# A Helical Minibinder for a Streptomyces ANTAR Protein

We began with a 94-residue helical minibinder, lying with its fourth helix against an ANTAR domain-containing protein from Streptomyces.

The target sequence: MMTTSRAQRPLPVDGRDDVVARLERENAQLRQAVDSHATVDQAIGVLVAVHRLEPAAGFEVLREVSQHTNTRLHTVAETVLSWAAGKDRLPPPVDQELKAAMKRRLDAGNGMDQPG

The starting design: SEEDEEAFLELVRRMVPELREAAARLLREGRSPEEVIEELLRLVRERAEEEGIDVEEFFANPGHRAFKAALKELWIIVDEARGIVEEERERRRR

Folding the sequences together gives this model.
Amino acid sequence: MMTTSRAQRPLPVDGRDDVVARLERENAQLRQAVDSHATVDQAIGVLVAVHRLEPAAGFEVLREVSQHTNTRLHTVAETVLSWAAGKDRLPPPVDQELKAAMKRRLDAGNGMDQPG
Amino acid sequence: SEEDEEAFLELVRRMVPELREAAARLLREGRSPEEVIEELLRLVRERAEEEGIDVEEFFANPGHRAFKAALKELWIIVDEARGIVEEERERRRR
């Protein structure tokens, strides 16, 4: 539908534009959901490869970083991907929380080489 | 079974818009992300039951790969809902 298809009569033009705007917003939200899954999965893959984690642990690390830095999970995942691609350094807060989360996972799941 | 696992995860994916809307509503009410996750799990289980998808195996064992995959999806949904609510609040702060 073209944005210039407005009728000249005093129709509820906003009604049709409102429906389109709602559908576009819904479509954007659906696309964002799909993109967020791919982004998070890709970031998990980076953590799995770099740190030899199980995928579930990789997700838990991302979630903990998101919580401790008060940053959207999607944003944390994008930050990890940008770092993995060589585009940016990990911001110090994310880097610090990532290392802390990794250490907590290793201590909790293993406990053999990290006596305290 | 693997067939039940596929059906379960497909159900979660089909429910994403509904779950996101529910998550956003709960977040606006001040519920914690953990409380929101619990409610989304309940909604998925209820819908699975209505559709005849046997998910008891997954919910009985939170370590099951299907449950972990679903939980990951739900946390992503909650994150999206948080973004929606934050955007709405920014639009109102004038």

Every structure here was predicted, and every effect came from comparing modelled interfaces, with nothing measured.

Along that fourth helix, the binder's Lys72 formed a salt bridge with target Asp41 and rested on Phe59, while Trp75 lay against target Phe59 and Arg63. Binder Ile76 covered target Ser36, His37 and Val40, and binder Glu73 and Glu80 hydrogen-bonded to His37 and Ser36, respectively. Binder Asp79 met target Arg72, Leu73 and His74, where a loop runs into a helix. From the binder's first helix, Pro17 touched target Leu30.

Each candidate was made from, and compared with, the best design so far, which we'll call the baseline.

## Polar contacts along the fourth helix

Introducing R20L and D79Q into the binder sharply lowered its predicted affinity. Arg20 had only grazed target Gln29, Leu30 and Ala33. Asp79, though, had made a salt bridge with target Arg72 and hydrogen bonds to the backbone of Leu73 and His74. The candidate could not be placed reliably, and although the lost aspartate was the natural suspect, the two swaps were not separated here.

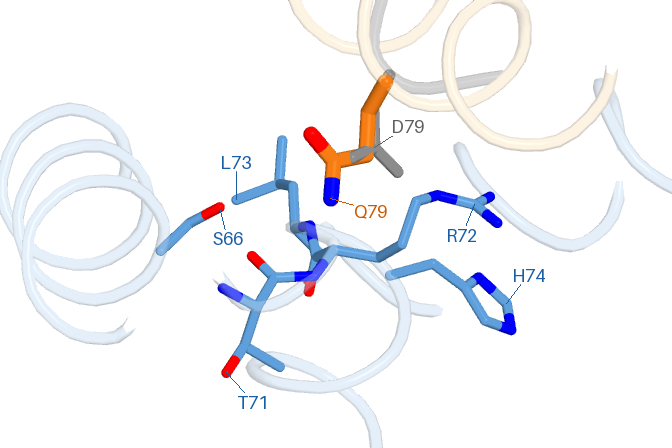
D79Q overlaid on the baseline pose, with the old side chain gray, the new one orange, and target residues including Arg72, Leu73 and His74 blue. Here and below, any dashes link polar atoms that lie close in one sampled model; the text goes by what most predictions agree on, which may be fewer bonds.

Carrying D79E alone, the modelled complex appeared far less stable than the baseline. Glutamate kept the charge and added just one methylene, yet no dependable pose emerged. Exposed backbone NH groups at the start of a helix suit a precisely placed carboxylate, so aspartate's shorter reach probably mattered.

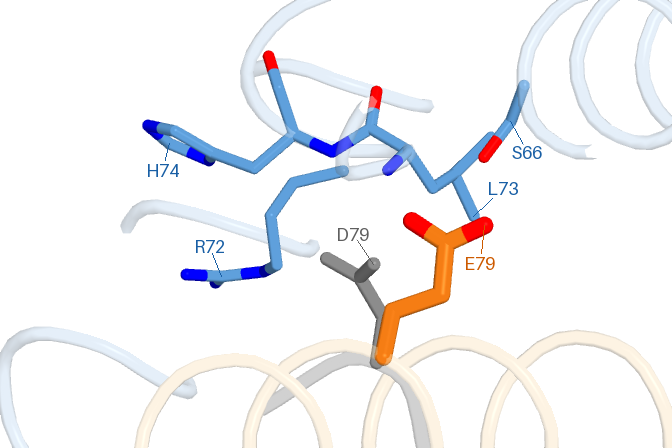
D79E overlaid on the baseline pose beside target Arg72, Leu73 and His74.

All told, the E73N candidate was predicted to bind about as well as the baseline. Glu73 had hydrogen-bonded to target His37 and leaned against it, whereas asparagine only brushed it. That bond therefore seemed dispensable, but the swap offered no gain and was not kept.

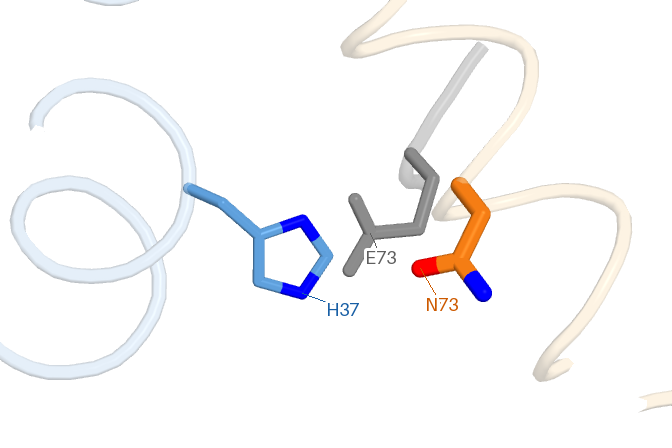
E73N next to target His37.

Introducing E73L with E86V greatly reduced the computed affinity. Leucine could not hydrogen-bond to target His37, and valine removed an acid that had skimmed target Arg72. The placement became uncertain. Since asparagine had been tolerated at 73, losing the His37 bond was unlikely to be the whole explanation.

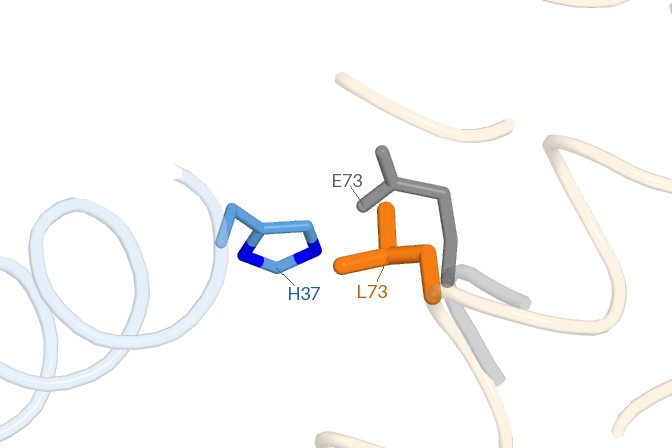
E73L superimposed on the baseline pose near target His37.

## The middle of the interface

With L26A and K72I, the predicted complex looked much less stable than the baseline. Binder Leu26 had made no lasting contact with the target, while Lys72 had paired with target Asp41 and lain on Phe59. Isoleucine could not supply that charge, though trimming Leu26 might also have disturbed the binder's own packing. There was no trustworthy pose to decide between them.

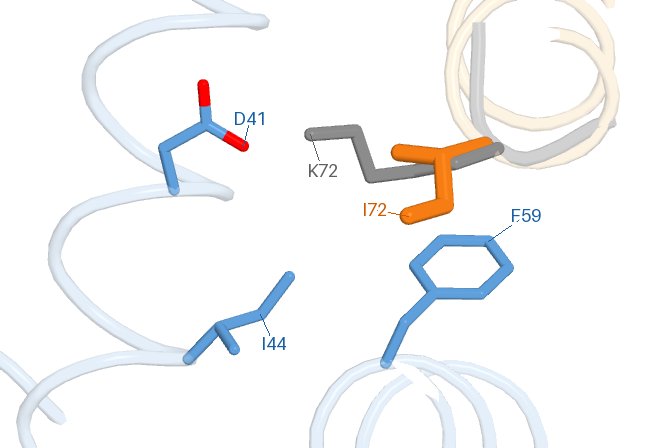
K72I set onto the baseline pose among target Asp41, Ile44 and Phe59.

Taken together, E73W and E80A gave a candidate expected to bind far more weakly. Both glutamates flanking binder Ile76 were gone, one a partner of target His37 and the other of Ser36. With the arrangement unresolved, neither the bulky ring nor the shortened side chain could be singled out.

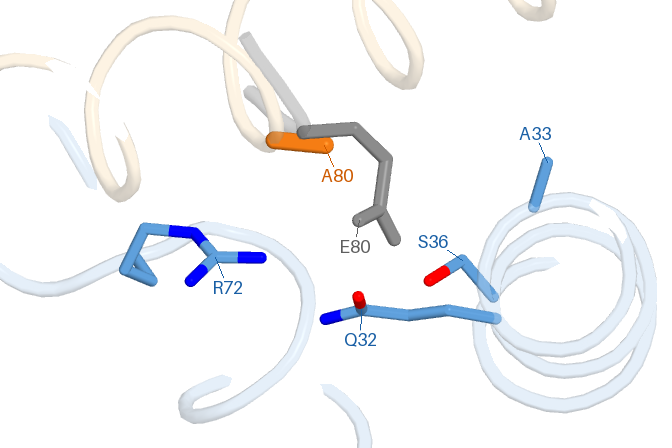
E80A overlaid on the baseline pose near target Gln32, Ala33 and Ser36.

## Around the rim

Putting E34F and I84V into the binder cut its predicted affinity steeply. Glu34, on the second helix, had lightly touched target Gln67, and Ile84 had just reached target Gln29. Such faint contacts did not explain so large a drop, and the candidate had no reliable placement.

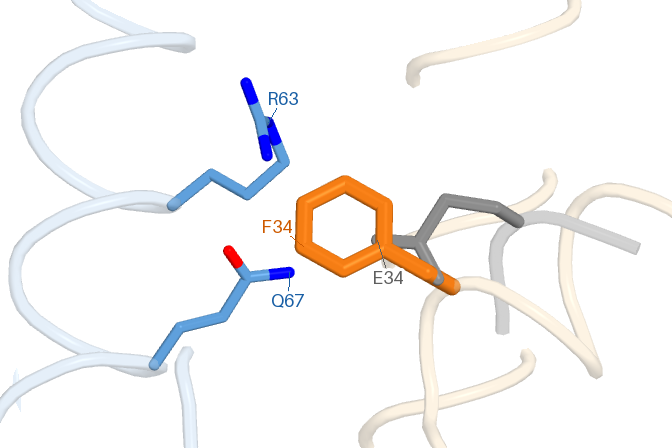
E34F beside target Arg63 and Gln67.

Carrying R20S and E86N, the complex appeared less stable in the model than the baseline. Two charged residues at the rim, near target Gln29 and Arg72 respectively, became shorter and neutral, and the pose grew doubtful. Weaker attraction to Arg72 may have contributed, but neither swap was tried alone.

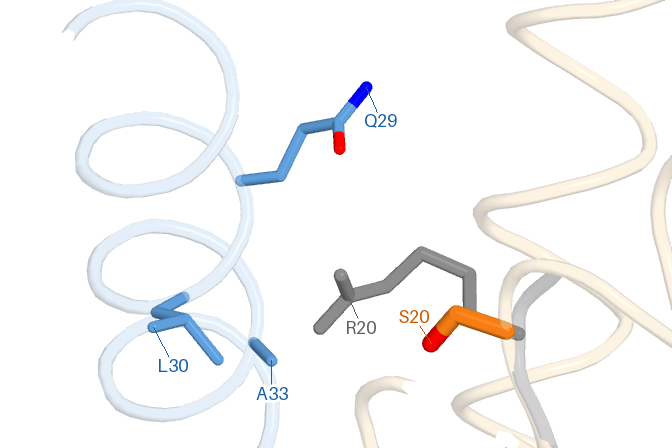
R20S placed on the baseline pose by target Gln29, Leu30 and Ala33.

## Facing the target's Ser36 and Asp41

Overall, the E80R candidate was predicted to bind more weakly. Glutamate had accepted a hydrogen bond from target Ser36. Arginine is longer, donates hydrogen bonds instead, and would bring a positive charge near target Arg72. Any of these could have hurt, though its new contacts could not be read with confidence.

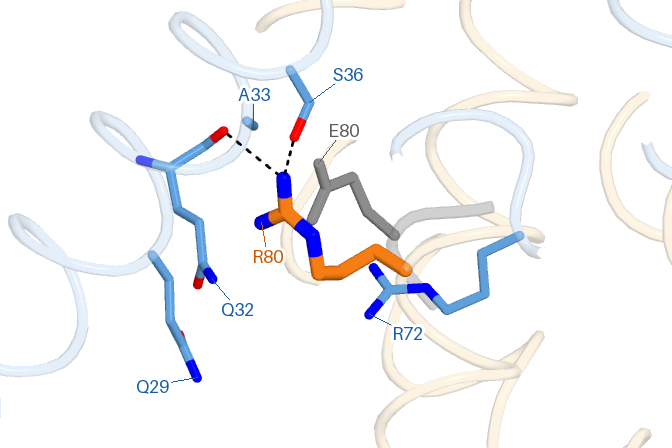
E80R among target Gln29, Ala33, Ser36 and Arg72.

Introducing K72N lowered the binder's modelled affinity. Lysine had offered both a charged tip for target Asp41 and a hydrocarbon stem for Phe59. Short, neutral asparagine presumably did neither job well, and the binder found no convincing position.

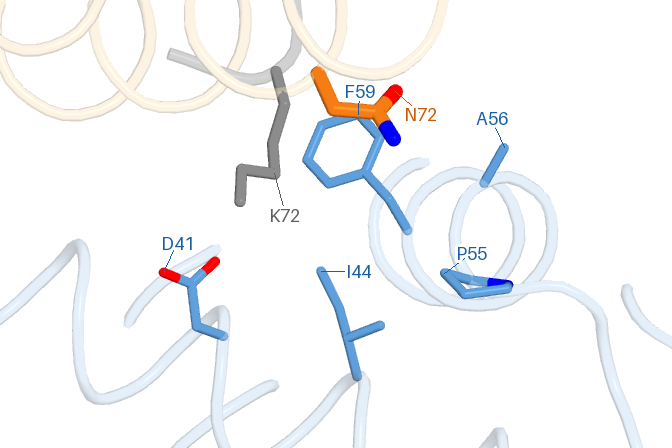
K72N facing target Asp41, Ile44 and Phe59.

With K72V, the computed complex seemed far less stable than the baseline. Valine might have suited target Phe59, but it offered nothing to Asp41, and its branched side chain is a poor fit for helices. Again the pose was unsettled. Everything tried at this position was consistent with a need for lysine's length and charge.

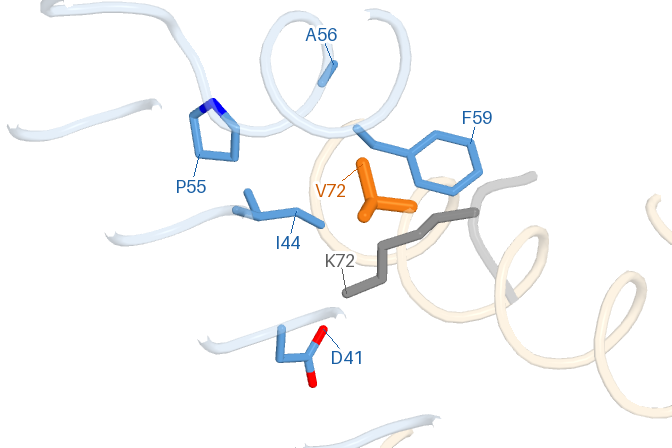
K72V with target Asp41, Ile44 and Phe59.

## Beside the target's loop

On balance, the G83Q candidate was expected to bind much more weakly. Gly83 had sat just within reach of target Arg72. Having no side chain, glycine may have left room that glutamine filled, although no firm pose was available to confirm a clash.

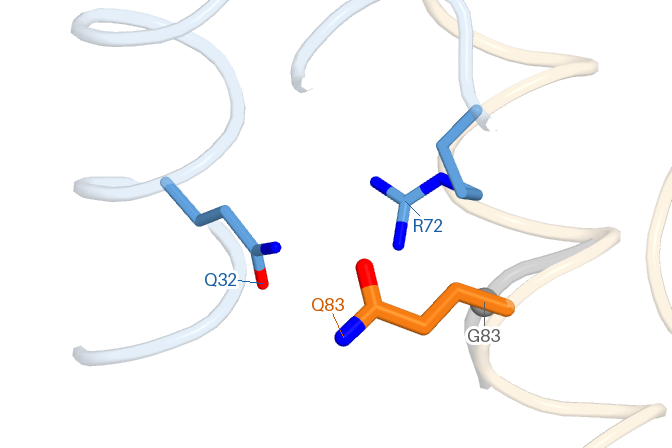
G83Q laid over the baseline pose near target Gln32 and Arg72.

Introducing R82W into the binder raised its predicted affinity. Arg82 had held no steady contact with the target, but tryptophan settled against target Arg72. An indole offers a broad, electron-rich face to arginine, and removing a nearby positive charge may also have helped. This candidate replaced the starting design as the baseline.

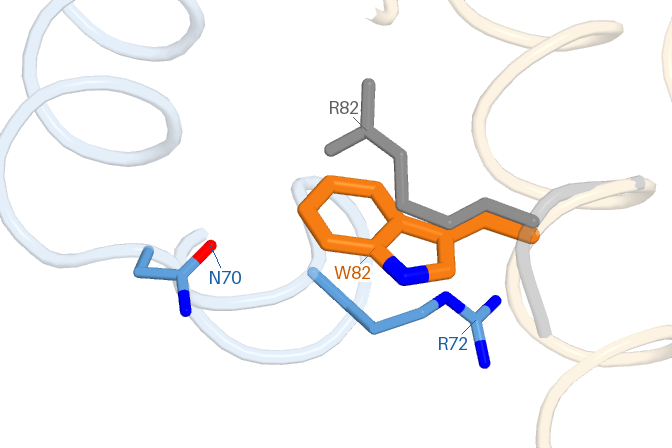
R82W alongside target Asn70 and Arg72.

Carrying E34I and G83I, the modelled complex appeared much less stable than that new baseline. There, binder Glu34 had hydrogen-bonded to target Gln67, which an isoleucine side chain cannot do. The other swap again put bulk beside target Arg72, echoing G83Q. Either could have been responsible, and the candidate could not be positioned with any certainty.

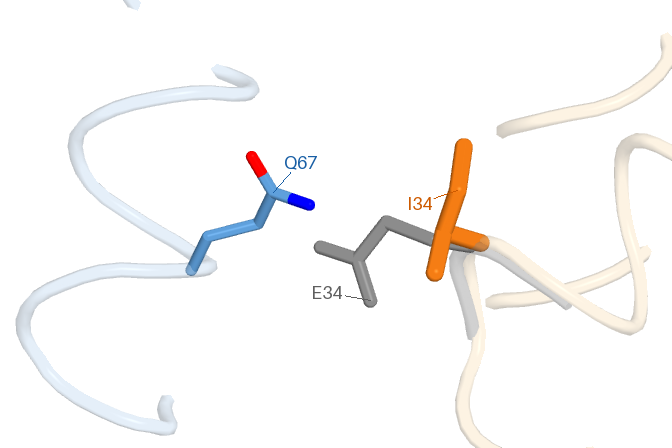
E34I overlaid on the baseline pose next to target Gln67.

## Along the target helix from Val40 to Glu26

All told, the I76L candidate was predicted to bind more strongly. Leucine lay on target His37 and Val40, just as isoleucine had, and binder Glu73 even lost its hydrogen bond to His37. So the contacts alone did not explain the gain. Leucine may have fitted the patch better or steadied the helix, and it joined Trp82 in the baseline.

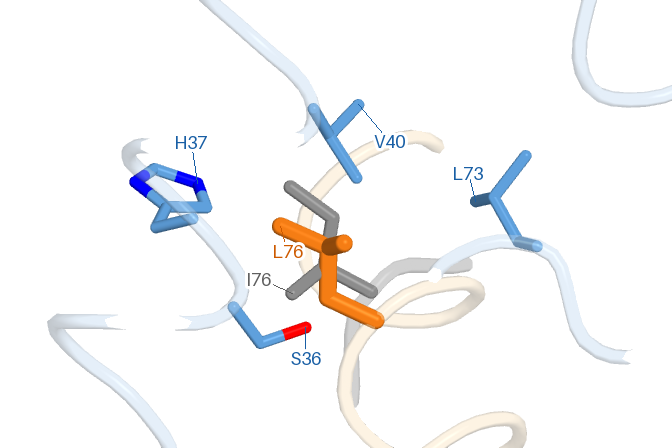
I76L against target Ser36, His37, Val40 and Leu73.

Adding R20L and E80Q increased the computed affinity. In this baseline, Glu80 had only skimmed target Ala33 and Arg72. Glutamine rested on Ala33 and hydrogen-bonded to the backbone of target Gln29; unlike a carboxylate, its amide can donate to a carbonyl. Position 20 had no persistent contact before or after, which made Gln80 the likelier contributor without proving it. Both swaps were carried forward.

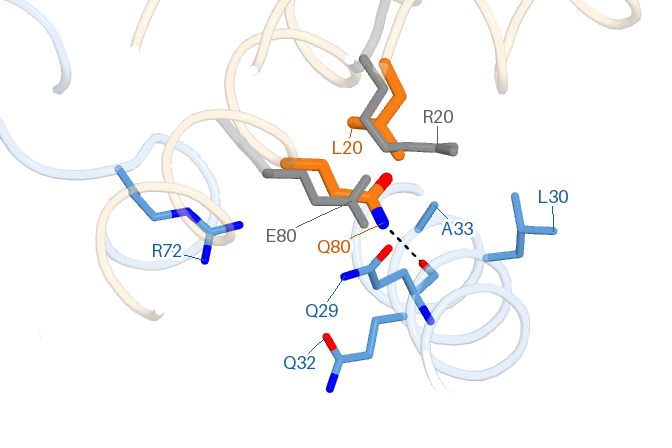
E80Q and R20L near target Gln29, Leu30, Ala33 and Arg72.

With E2R and P17F, the predicted complex looked more stable than the baseline. Pro17 had by then lost steady contact with the target, whereas phenylalanine reached target Glu26 and Leu30. Position 2 made no regular contact either way. The ring's added packing, perhaps helped by removing a proline from a helix, was a plausible cause, but the swaps came together and both were kept.

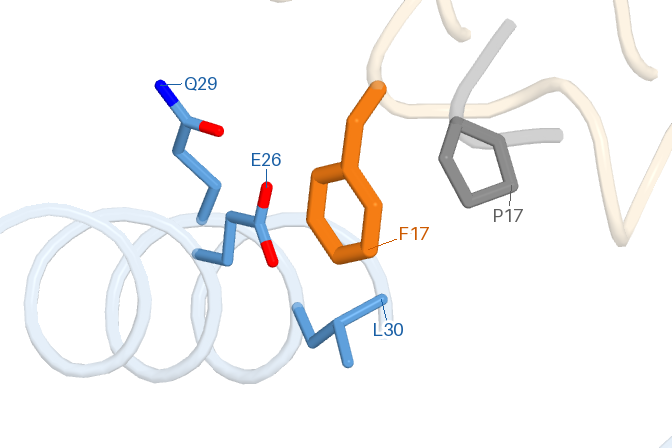
P17F beside target Glu26, Gln29 and Leu30.

## Opposite the target's Leu30 and Arg72

Altogether, the candidate with F17Y and D79Q was expected to bind far more weakly. Tyrosine added a hydroxyl to the ring lying on target Glu26 and Leu30, while glutamine removed the carboxylate that had held target Arg72 and the neighboring backbone. No credible pose remained. Earlier results cast suspicion on position 79, leaving tyrosine's own effect unknown, and neither swap was retained.

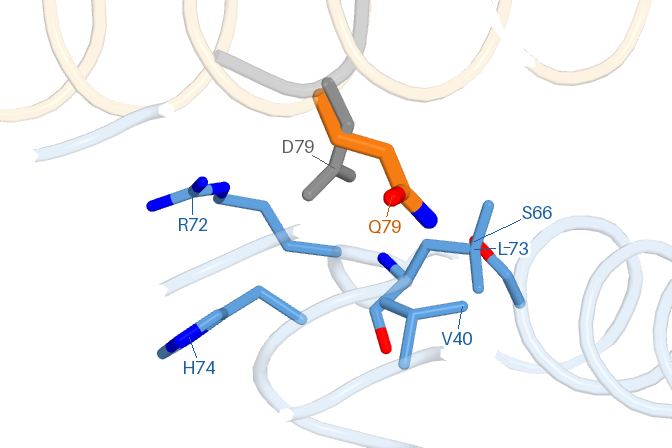
D79Q superimposed on the baseline pose by target Arg72, Leu73 and His74.

## The whole interface

The best design carried E2R, P17F, R20L, I76L, E80Q and R82W. Its interface was confidently modelled, and it was predicted to bind far better than the starting design.

Its sequence: SREDEEAFLELVRRMVFELLEAAARLLREGRSPEEVIEELLRLVRERAEEEGIDVEEFFANPGHRAFKAALKELWLIVDQAWGIVEEERERRRR

In this complex, binder Leu20 lay against target Gln29, and Trp82 spread across target Asn70, Thr71 and Arg72. Binder Glu73 had regained its bond to target His37, and Glu34 formed a salt bridge with target Arg63 while touching Gln67.

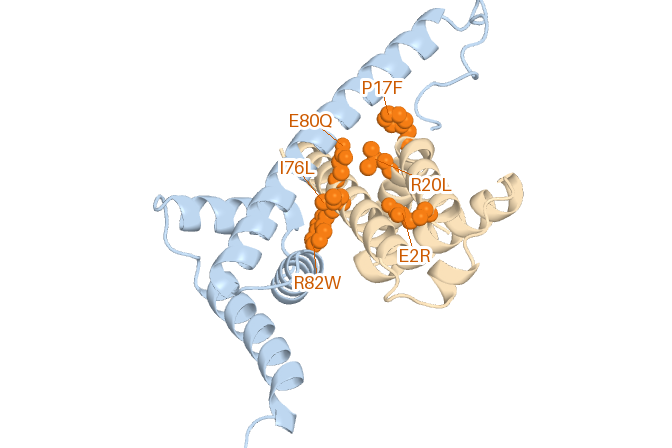
The whole final complex, with the target pale blue, the binder pale orange, and side chains that differ from the start as orange spheres.

So what did this target want from a binder? The predictions favored two charged anchors: a short aspartate at 79 for target Arg72 and the backbone of Leu73 and His74, and a long, positive lysine at 72 for target Asp41 and Phe59. Between them, the favored design kept Trp75, never itself varied, on target Phe59 and Arg63, and placed leucine at 76 over target His37 and Val40. Beside the target's loop, the models preferred a broad aromatic at 82 and glycine at 83.

On the weaker evidence of paired swaps, they also favored a neutral amide at 80 for the target's Gln29 backbone, phenylalanine at 17 and leucine at 20 along the same target helix, and an acid retained at 34. Position 73 tolerated asparagine. The changes to avoid, by these predictions, were lengthening or neutralizing Asp79, putting short, uncharged residues at 72, placing arginine at 80, and adding bulk at 83.